# Fitting a minibinder to a STAS/SEC14 domain protein

The binder covers a largely hydrophobic patch, edged with charged side chains, on a STAS/SEC14 domain-containing protein from Pontibacter korlensis. All structures and effects here are computational predictions, judged at the interface rather than measured.

Target sequence: MLPSETTLSYHLDLARRTIFSGWRSQTESEAYRGGMLQVADLISKNHIEYWLYNASKFTAPDLSDQAWTLEVLGPLLAETELKKIAVLVPEDVFLQAVAEGVRSKAENIFYGKIIMENFLDQQSAEDWLLSGS

Starting binder, 70 residues: DKELESIIEAFEEALNLFIKFVFEFFEKSEKSPVTPEEFKEFRENVKDYIDILDNILDIYEKYLEKLAKQ

Folding the sequences together gives this model.
């Protein structure tokens, strides 16, 4: 039983070039980073253009995991065909504020190539993510 | 008002974490010299906490805008 191996959940809708991902449980840094690298690999190999990331039940990673995400994962995603990321954030106001910080910094990495938006509601996220597709 | 209470609680939580982080850094620095690299990391983390606090204030501002429309 290694929680890191079983914590990532994902679903591919290849007809719409979309990946849905989330977490089954709270994750440690190793599982978080491993899961995010797996998603980046899936995005690259399957020519994914749209990513719905469900972080609504996930506690924010520590500051080093946030830095890792922006400094390592961000550039990897910028080399893929990804166009839009919709993030489902927790209802907790503190965690919403943390997520907005990540979103704002990601814009500096993507330069408009990938658009990232945060949502509290699944339907709103899906509507935005897949509008015009 | 539960929405306002949630905003205040989030700000207090973020502020307390920030204060603890700063205190721990300076307490450590009194025991041994901080390297330039360690100080650079500290400055970046301070910016992150300030950004979180500011994002909570953005949420509060939107709450006030909703009240103004009533």
């Amino acid at each position: 039983m290694l929680p890191s191996e079983t914590t990532l959940s994902y679903h591919l809708d290849l007809a719409r070039r979309t990946i849905f991902s989330g977490w089954r449980s709270q994750t440690e840094s190793e599982a978080y980073r491993g899961g995010m690298l797996q998603v980046a690999d899936l995005i690259s190999k399957n020519h994914i253009e749209y990513w719905l990331y469900n972080a609504s039940k996930f506690t924010a990673p520590d500051l080093s995991d946030q830095a890792w995400t922006l400094e390592v994962l961000g550039p990897l995603l910028a080399e893929t065909e990804l166009k839009k990321i919709a993030v489902l954030v927790p209802e907790d106001v503190f965690l919403q504020a943390v997520a907005e910080g990540v979103r704002s910094k990601a814009e500096n990495i993507f330069y408009g190539k990938i658009i990232m938006e945060n949502f509290l509601d699944q339907q709103s996220a899906e509507d935005w993510l897949l509008s015009g597709s | 008002d539960k929405e306002l209470e949630s905003i205040i609680e989030a700000f207090e939580e973020a502020l307390n974490l920030f204060i603890k982080f700063v205190f721990e850094f300076f307490e450590k620095s009194e025991k041994s010299p901080v390297t330039p690299e360690e100080f650079k990391e500290f400055r970046e983390n301070v910016k992150d906490y300030i950004d979180i606090l500011d994002n909570i204030l953005d949420i509060y501002e939107k709450y006030l805008e909703k009240l103004a429309k009533q």

The binder's first helix lies against target Val93 and Phe94, near Asp92. Its second runs from target Leu63 and Lys105 across Phe94, Val98, Ala97 and Glu100 to Val93. Every change is made in the binder and compared with the current lead, initially the starting sequence.

## Target Leu63 and the central patch

Problem: Is the D48N/Y49W design worth synthesizing for tighter binding?

Solution: Probably not; predicted binding looks unchanged. On the second helix, Asp48 packs on target Leu63 and forms a salt bridge with target Lys105, whereas neutral Asn48 only grazes the lysine. Trp49 keeps the tyrosine's Leu63 contact and also reaches target Phe94, while binder Asp51 takes over the salt bridge. Gains and losses may cancel, and the lead stays.

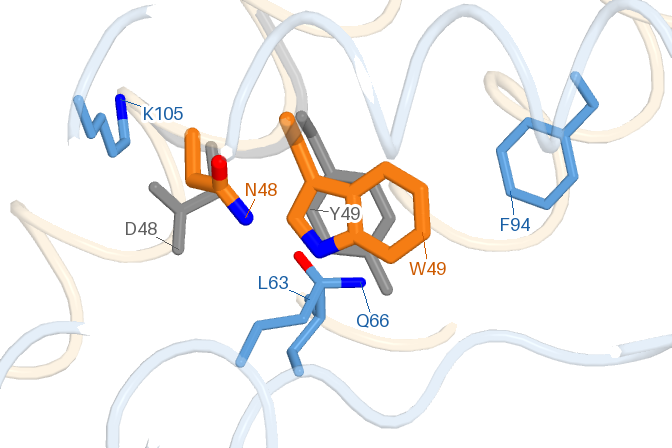
D48N/Y49W near target Leu63, Gln66, Phe94 and Lys105, with old side chains gray, new ones orange and target residues blue. In every panel, a dashed line is a polar contact in that particular model; some don't hold up in repeat predictions, and the text doesn't count them.

Problem: If the binder carried A14I/N55R, would binding get stronger?

Solution: No, it is predicted to weaken sharply. In the lead, Ala14 rests on target Phe94, while Asn55 hydrogen-bonds to the backbone of target Ala97 and packs against Ala97 and Glu100. Both replacements are bulkier and may crowd the interface, but the model cannot place this design reliably. It is dropped.

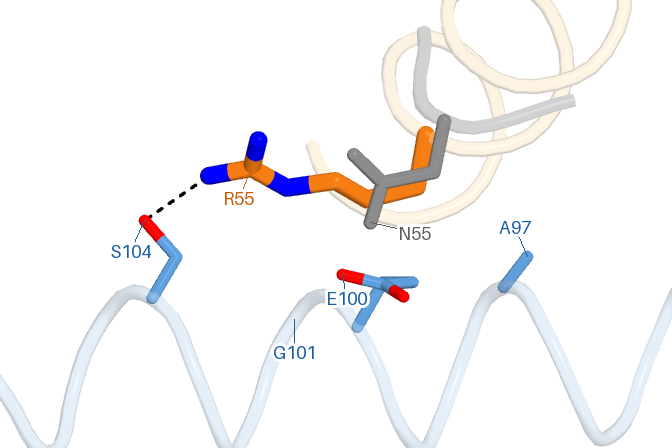
N55R beside target Ala97, Glu100, Gly101 and Ser104.

Problem: Which direction does binding move with A14P/N55T?

Solution: Steeply downward in the prediction, with no dependable bound structure. Proline tends to disrupt helices, here beside target Phe94, and threonine may be too short for Asn55's hydrogen bond to target Ala97. Either could be responsible; neither is kept.

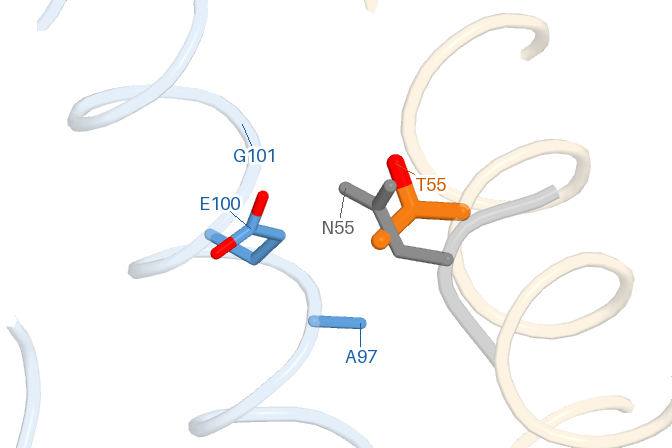
N55T beside target Ala97, Glu100 and Gly101.

## Around target Val93 and Phe94, and beyond

Problem: Is A10G worth making for tighter binding?

Solution: Likely yes; predicted binding improves, and this becomes the current lead. Ala10, on the first helix, packs against target Val93 and Phe94, which Gly10 only brushes. Meanwhile binder Ile56 gains contact with Val93. Glycine usually costs helix stability, but removing the methyl group may let the target settle closer to the second helix.

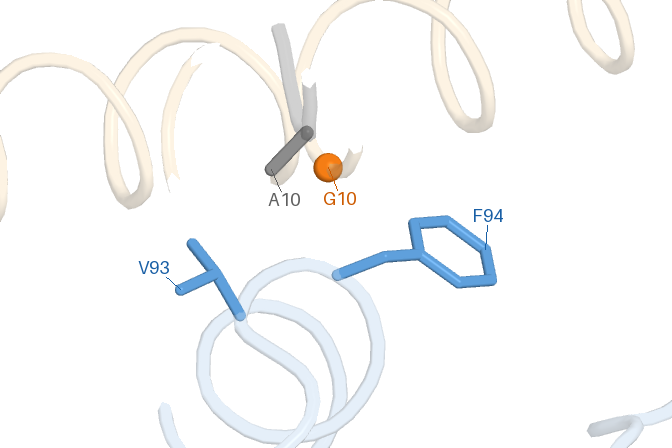
A10G next to target Val93 and Phe94.

Problem: Would K69A strengthen binding?

Solution: No, modelled binding stays about the same. Position 69 sits at the far end of the second helix, where neither lysine nor alanine makes lasting contact with the target. The lead keeps Lys69.

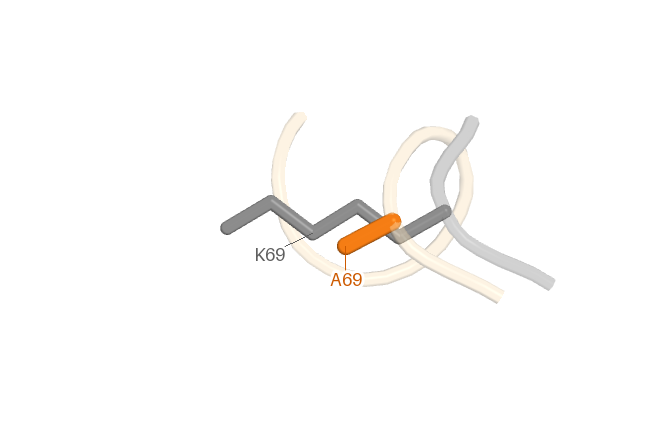
K69A, with no target residue near enough to be drawn.

Problem: Which way does binding move with I7K/E13M?

Solution: Far downward, by prediction, so the lead stands. Ile7 lightly touches target Val93; Glu13 packs on target Phe94 close to the like-charged Asp92. Methionine would remove that repulsion, but lysine brings a charge near a hydrophobic spot and might disturb the binder's own packing. With no trustworthy placement, the cause remains open.

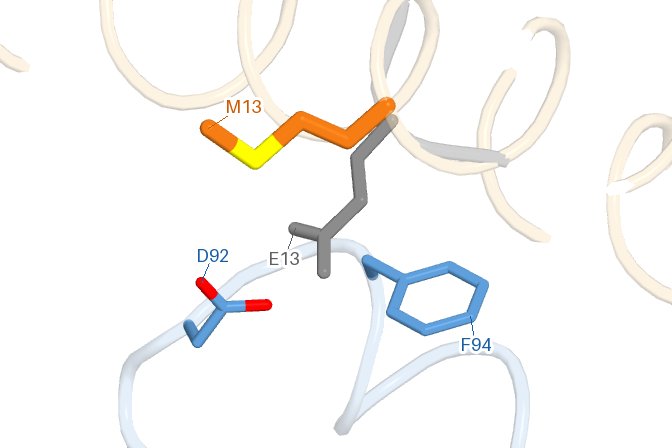
E13M near target Asp92 and Phe94, overlaid on the lead's pose.

Problem: Is A14Q/I56P worth synthesizing?

Solution: No, it is expected to bind much worse, and its position on the target is uncertain. Glutamine puts a longer, polar group where Ala14 meets target Phe94. Proline removes the isoleucine that covers target Val93 and Ala97, and probably distorts the second helix. Both are discarded.

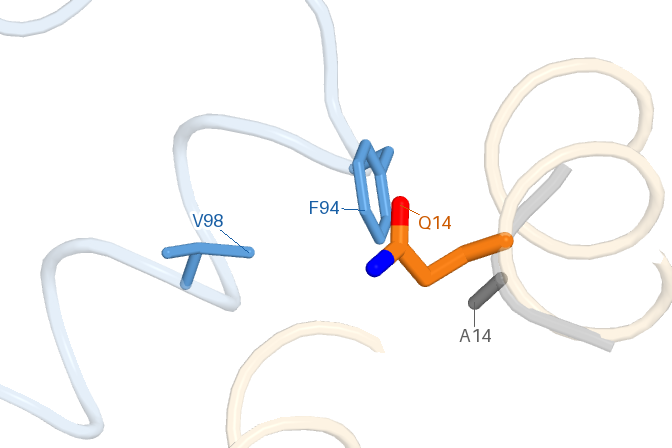
A14Q near target Phe94 and Val98, overlaid on the lead's pose.

Problem: If the binder carried E13M/A14I/L17V/N55R, would it bind more strongly?

Solution: No, predicted binding falls heavily, and the lead is unchanged. Glu13, Ala14 and Leu17 all touch target Phe94, so this design reshapes much of that ring's surroundings while also replacing Asn55, the hydrogen-bond partner of target Ala97. No convincing complex emerges to separate these effects.

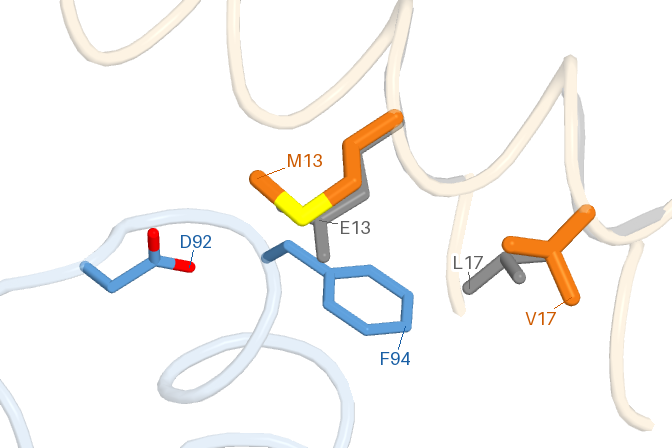
E13M/L17V near target Asp92 and Phe94, overlaid on the lead's pose.

## Across the hydrophobic face

Problem: Which direction does binding move with Y49I?

Solution: Nowhere; the prediction stays flat, and Tyr49 remains. The tyrosine packs on target Leu63, while the shorter isoleucine has no consistent target contact. Binder Phe21 now meets Leu63 instead, which suggests that a neighbor can cover this leucine.

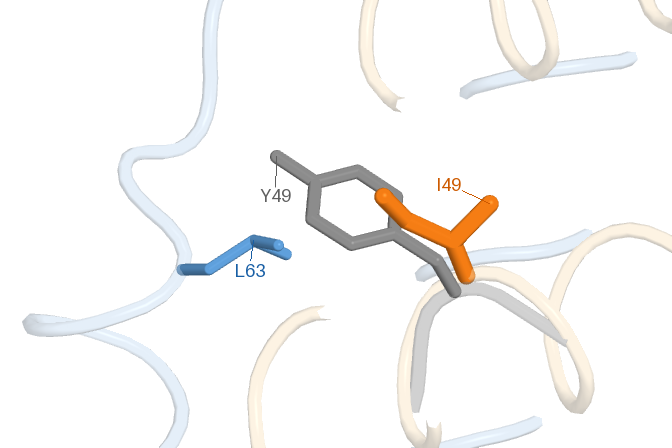
Y49I beside target Leu63.

Problem: Is S6T/A14L/I52V/I59L worth making?

Solution: No, computed binding is far worse, with no reliable pose. Ser6 and Ile59 only skim target Val93, with Ile59 also near Gln96. More centrally, leucine adds bulk where Ala14 meets target Phe94, and valine shortens Ile52, which packs on Phe94 and Val98. These conservative-looking swaps may spoil a close fit, and the design is set aside.

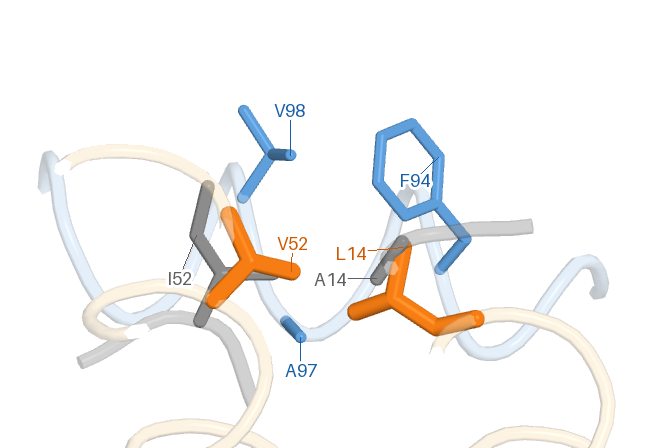
A14L/I52V among target Phe94, Ala97 and Val98.

Problem: Would L17Y/D48E/I56N/I59V make binding stronger?

Solution: No, a large loss is predicted, and the lead holds. Tyrosine enlarges Leu17 against target Phe94, and asparagine puts a polar group where Ile56 covers target Val93 and Ala97. Glutamate lengthens the acid paired with target Lys105, while valine trims the marginal Ile59. Disrupted hydrophobic packing is plausible, though the complex is too uncertain to confirm it.

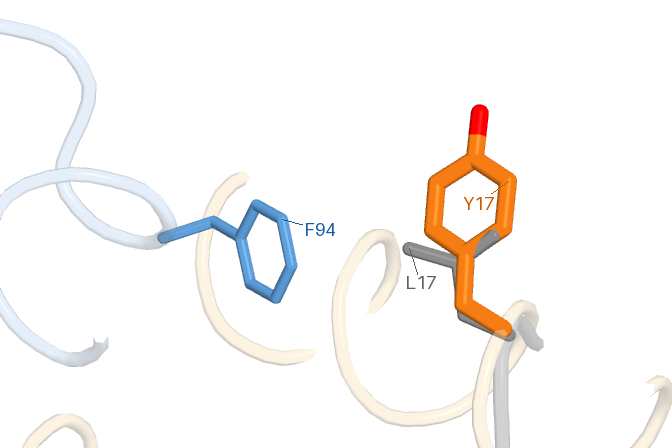
L17Y beside target Phe94, overlaid on the lead's pose.

Problem: Which way does binding move with I7M?

Solution: Downward in the model, so Ile7 stays. Both side chains make only glancing contact with target Val93, and binder Ile59 actually gains packing on target Gln96 and Ala97. The contacts do not explain the loss.

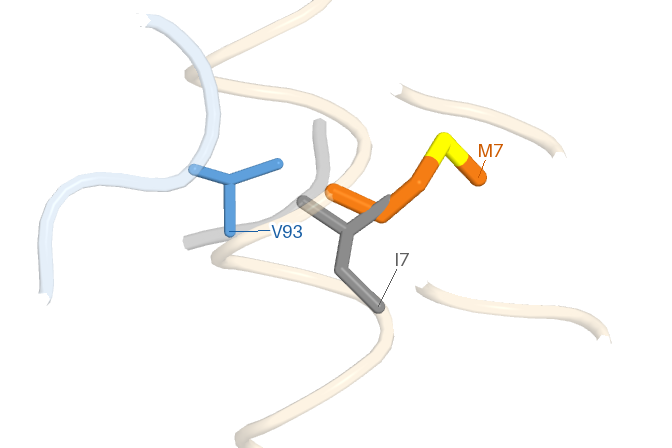
I7M beside target Val93.

Problem: Is A14L/N45L/Y49K/I59V worth synthesizing?

Solution: No, it is predicted to bind far worse and is not kept. In the lead, Asn45 and Tyr49 both pack on target Leu63. Leucine could suit that neighbor, whereas charged lysine seems a poorer match. Ala14 again grows beside target Phe94, and Ile59 shrinks near Val93. The model finds no convincing arrangement, so blame cannot be assigned.

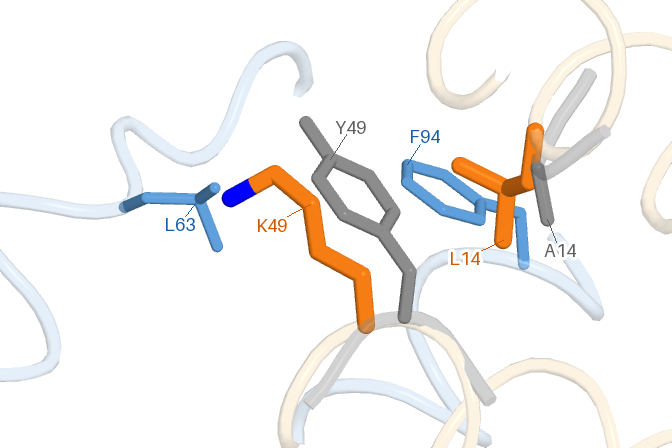
A14L/Y49K near target Leu63 and Phe94, overlaid on the lead's pose.

## The edges of the patch

Problem: If the binder carried S6D/E13R/D48E/I59V, would binding strengthen?

Solution: No, it is predicted to weaken, and the lead stays. Arg13 keeps the target Phe94 contact, replaces repulsion from target Asp92 with a salt bridge, and hydrogen-bonds to the backbone of target Thr59. Glu48 retains the bridge to target Lys105 and adds packing on Leu63. However, Val59 loses isoleucine's light touch on target Val93 and Gln96, and Asp6 brings a charge to where serine grazes Val93. These costs may outweigh the new contacts.

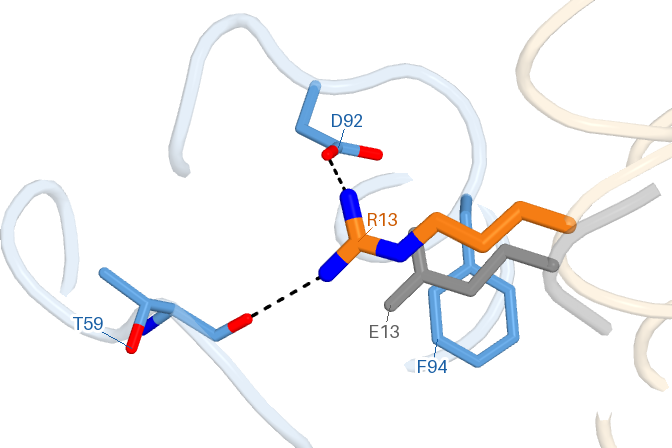
E13R with target Thr59, Asp92 and Phe94.

Problem: Which direction does binding move with N45W/I56L?

Solution: Downward, as computed, so neither change is carried forward. Trp45 packs on target Leu63 as asparagine does, Leu56 keeps isoleucine's contacts with target Val93 and Ala97, and binder Ile59 gains Ala97. The contacts offer no clear cause, though the new shapes may fit less well.

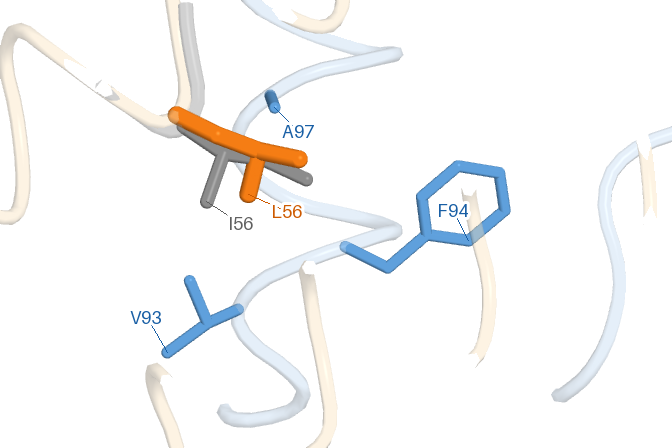
I56L against target Val93, Phe94 and Ala97.

Problem: Is E13K/D48T worth making for tighter binding?

Solution: Likely yes; it is predicted to bind better and becomes the current lead. Lys13 still packs on target Phe94 and removes the negative charge beside target Asp92, without forming a salt bridge. Thr48 trades aspartate's bridge to target Lys105 for a hydrogen bond and adds packing on Leu63. Charge relief and extra packing could both contribute.

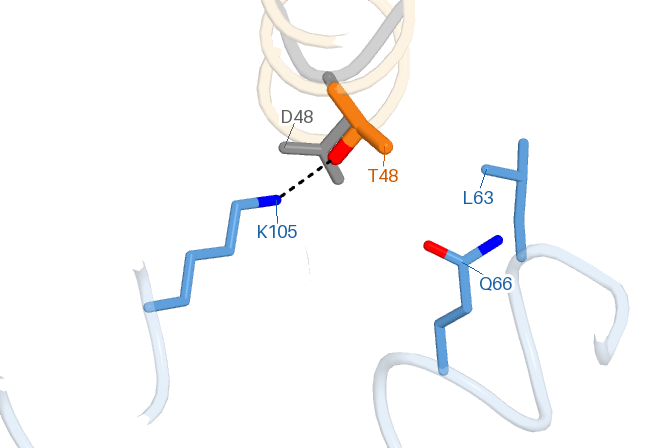
D48T near target Leu63, Gln66 and Lys105.

Problem: Would E12R/D58N/I59F/E61K make binding stronger?

Solution: Yes, predicted binding strengthens, and all four changes join the lead. Where Ile59 only brushes target Val93 and Gln96, the broad ring of Phe59 packs on both and on Ala97. Positions 12, 58 and 61 make no stable target contact before or after, but the binder becomes less negative. Binder Lys13 now forms a salt bridge with target Asp92, and binder Asp51 pairs with target Lys105 as Thr48 loses its hydrogen bond. The ring is an appealing explanation, but its effect is not isolated.

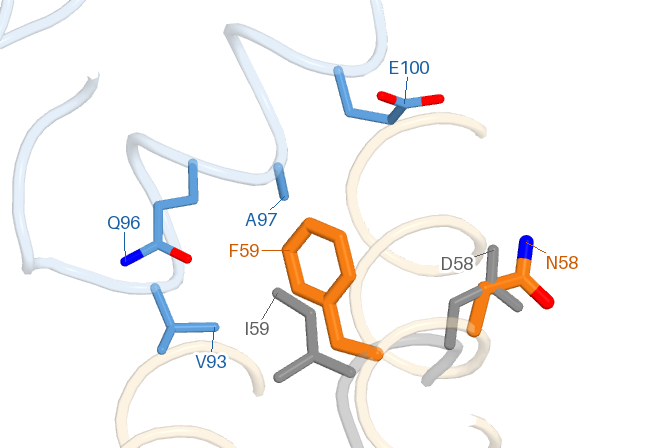
D58N/I59F near target Val93, Gln96, Ala97 and Glu100.

## What the target wants

The best design carries A10G/E12R/E13K/D48T/D58N/I59F/E61K. Its interface is modelled with confidence, and its predicted binding is far better than the start's.

Final binder: DKELESIIEGFRKALNLFIKFVFEFFEKSEKSPVTPEEFKEFRENVKTYIDILDNILNFYKKYLEKLAKQ

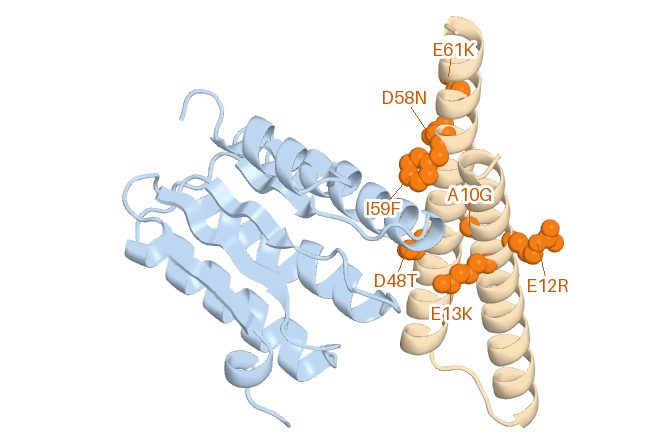
The whole final complex, with the target pale blue, the binder pale orange and side chains that differ from the start as orange spheres.

The predictions favor close hydrophobic packing around target Val93, Phe94, Ala97 and Val98. Binder Ala14, Leu17, Ile52 and Ile56 supply it, joined by an aromatic ring at 59, while Asn55 hydrogen-bonds to the target backbone. Glycine at 10 is the only change that improves predicted binding when tested alone.

At the edges, the favored design pairs binder Lys13 with target Asp92 and binder Asp51 with target Lys105. Binder Asn45, Thr48 and Tyr49 cover target Leu63, where position 49 tolerates other hydrophobic side chains.

The predictions argue against methionine at 7 and against replacing Ala14: every design that alters it fares far worse, though always alongside other changes. With the same caveat, they discourage helix prolines, replacing Asn55 or Ile56, and shrinking position 59. Extra contacts, even a new salt bridge, do not guarantee better predicted binding.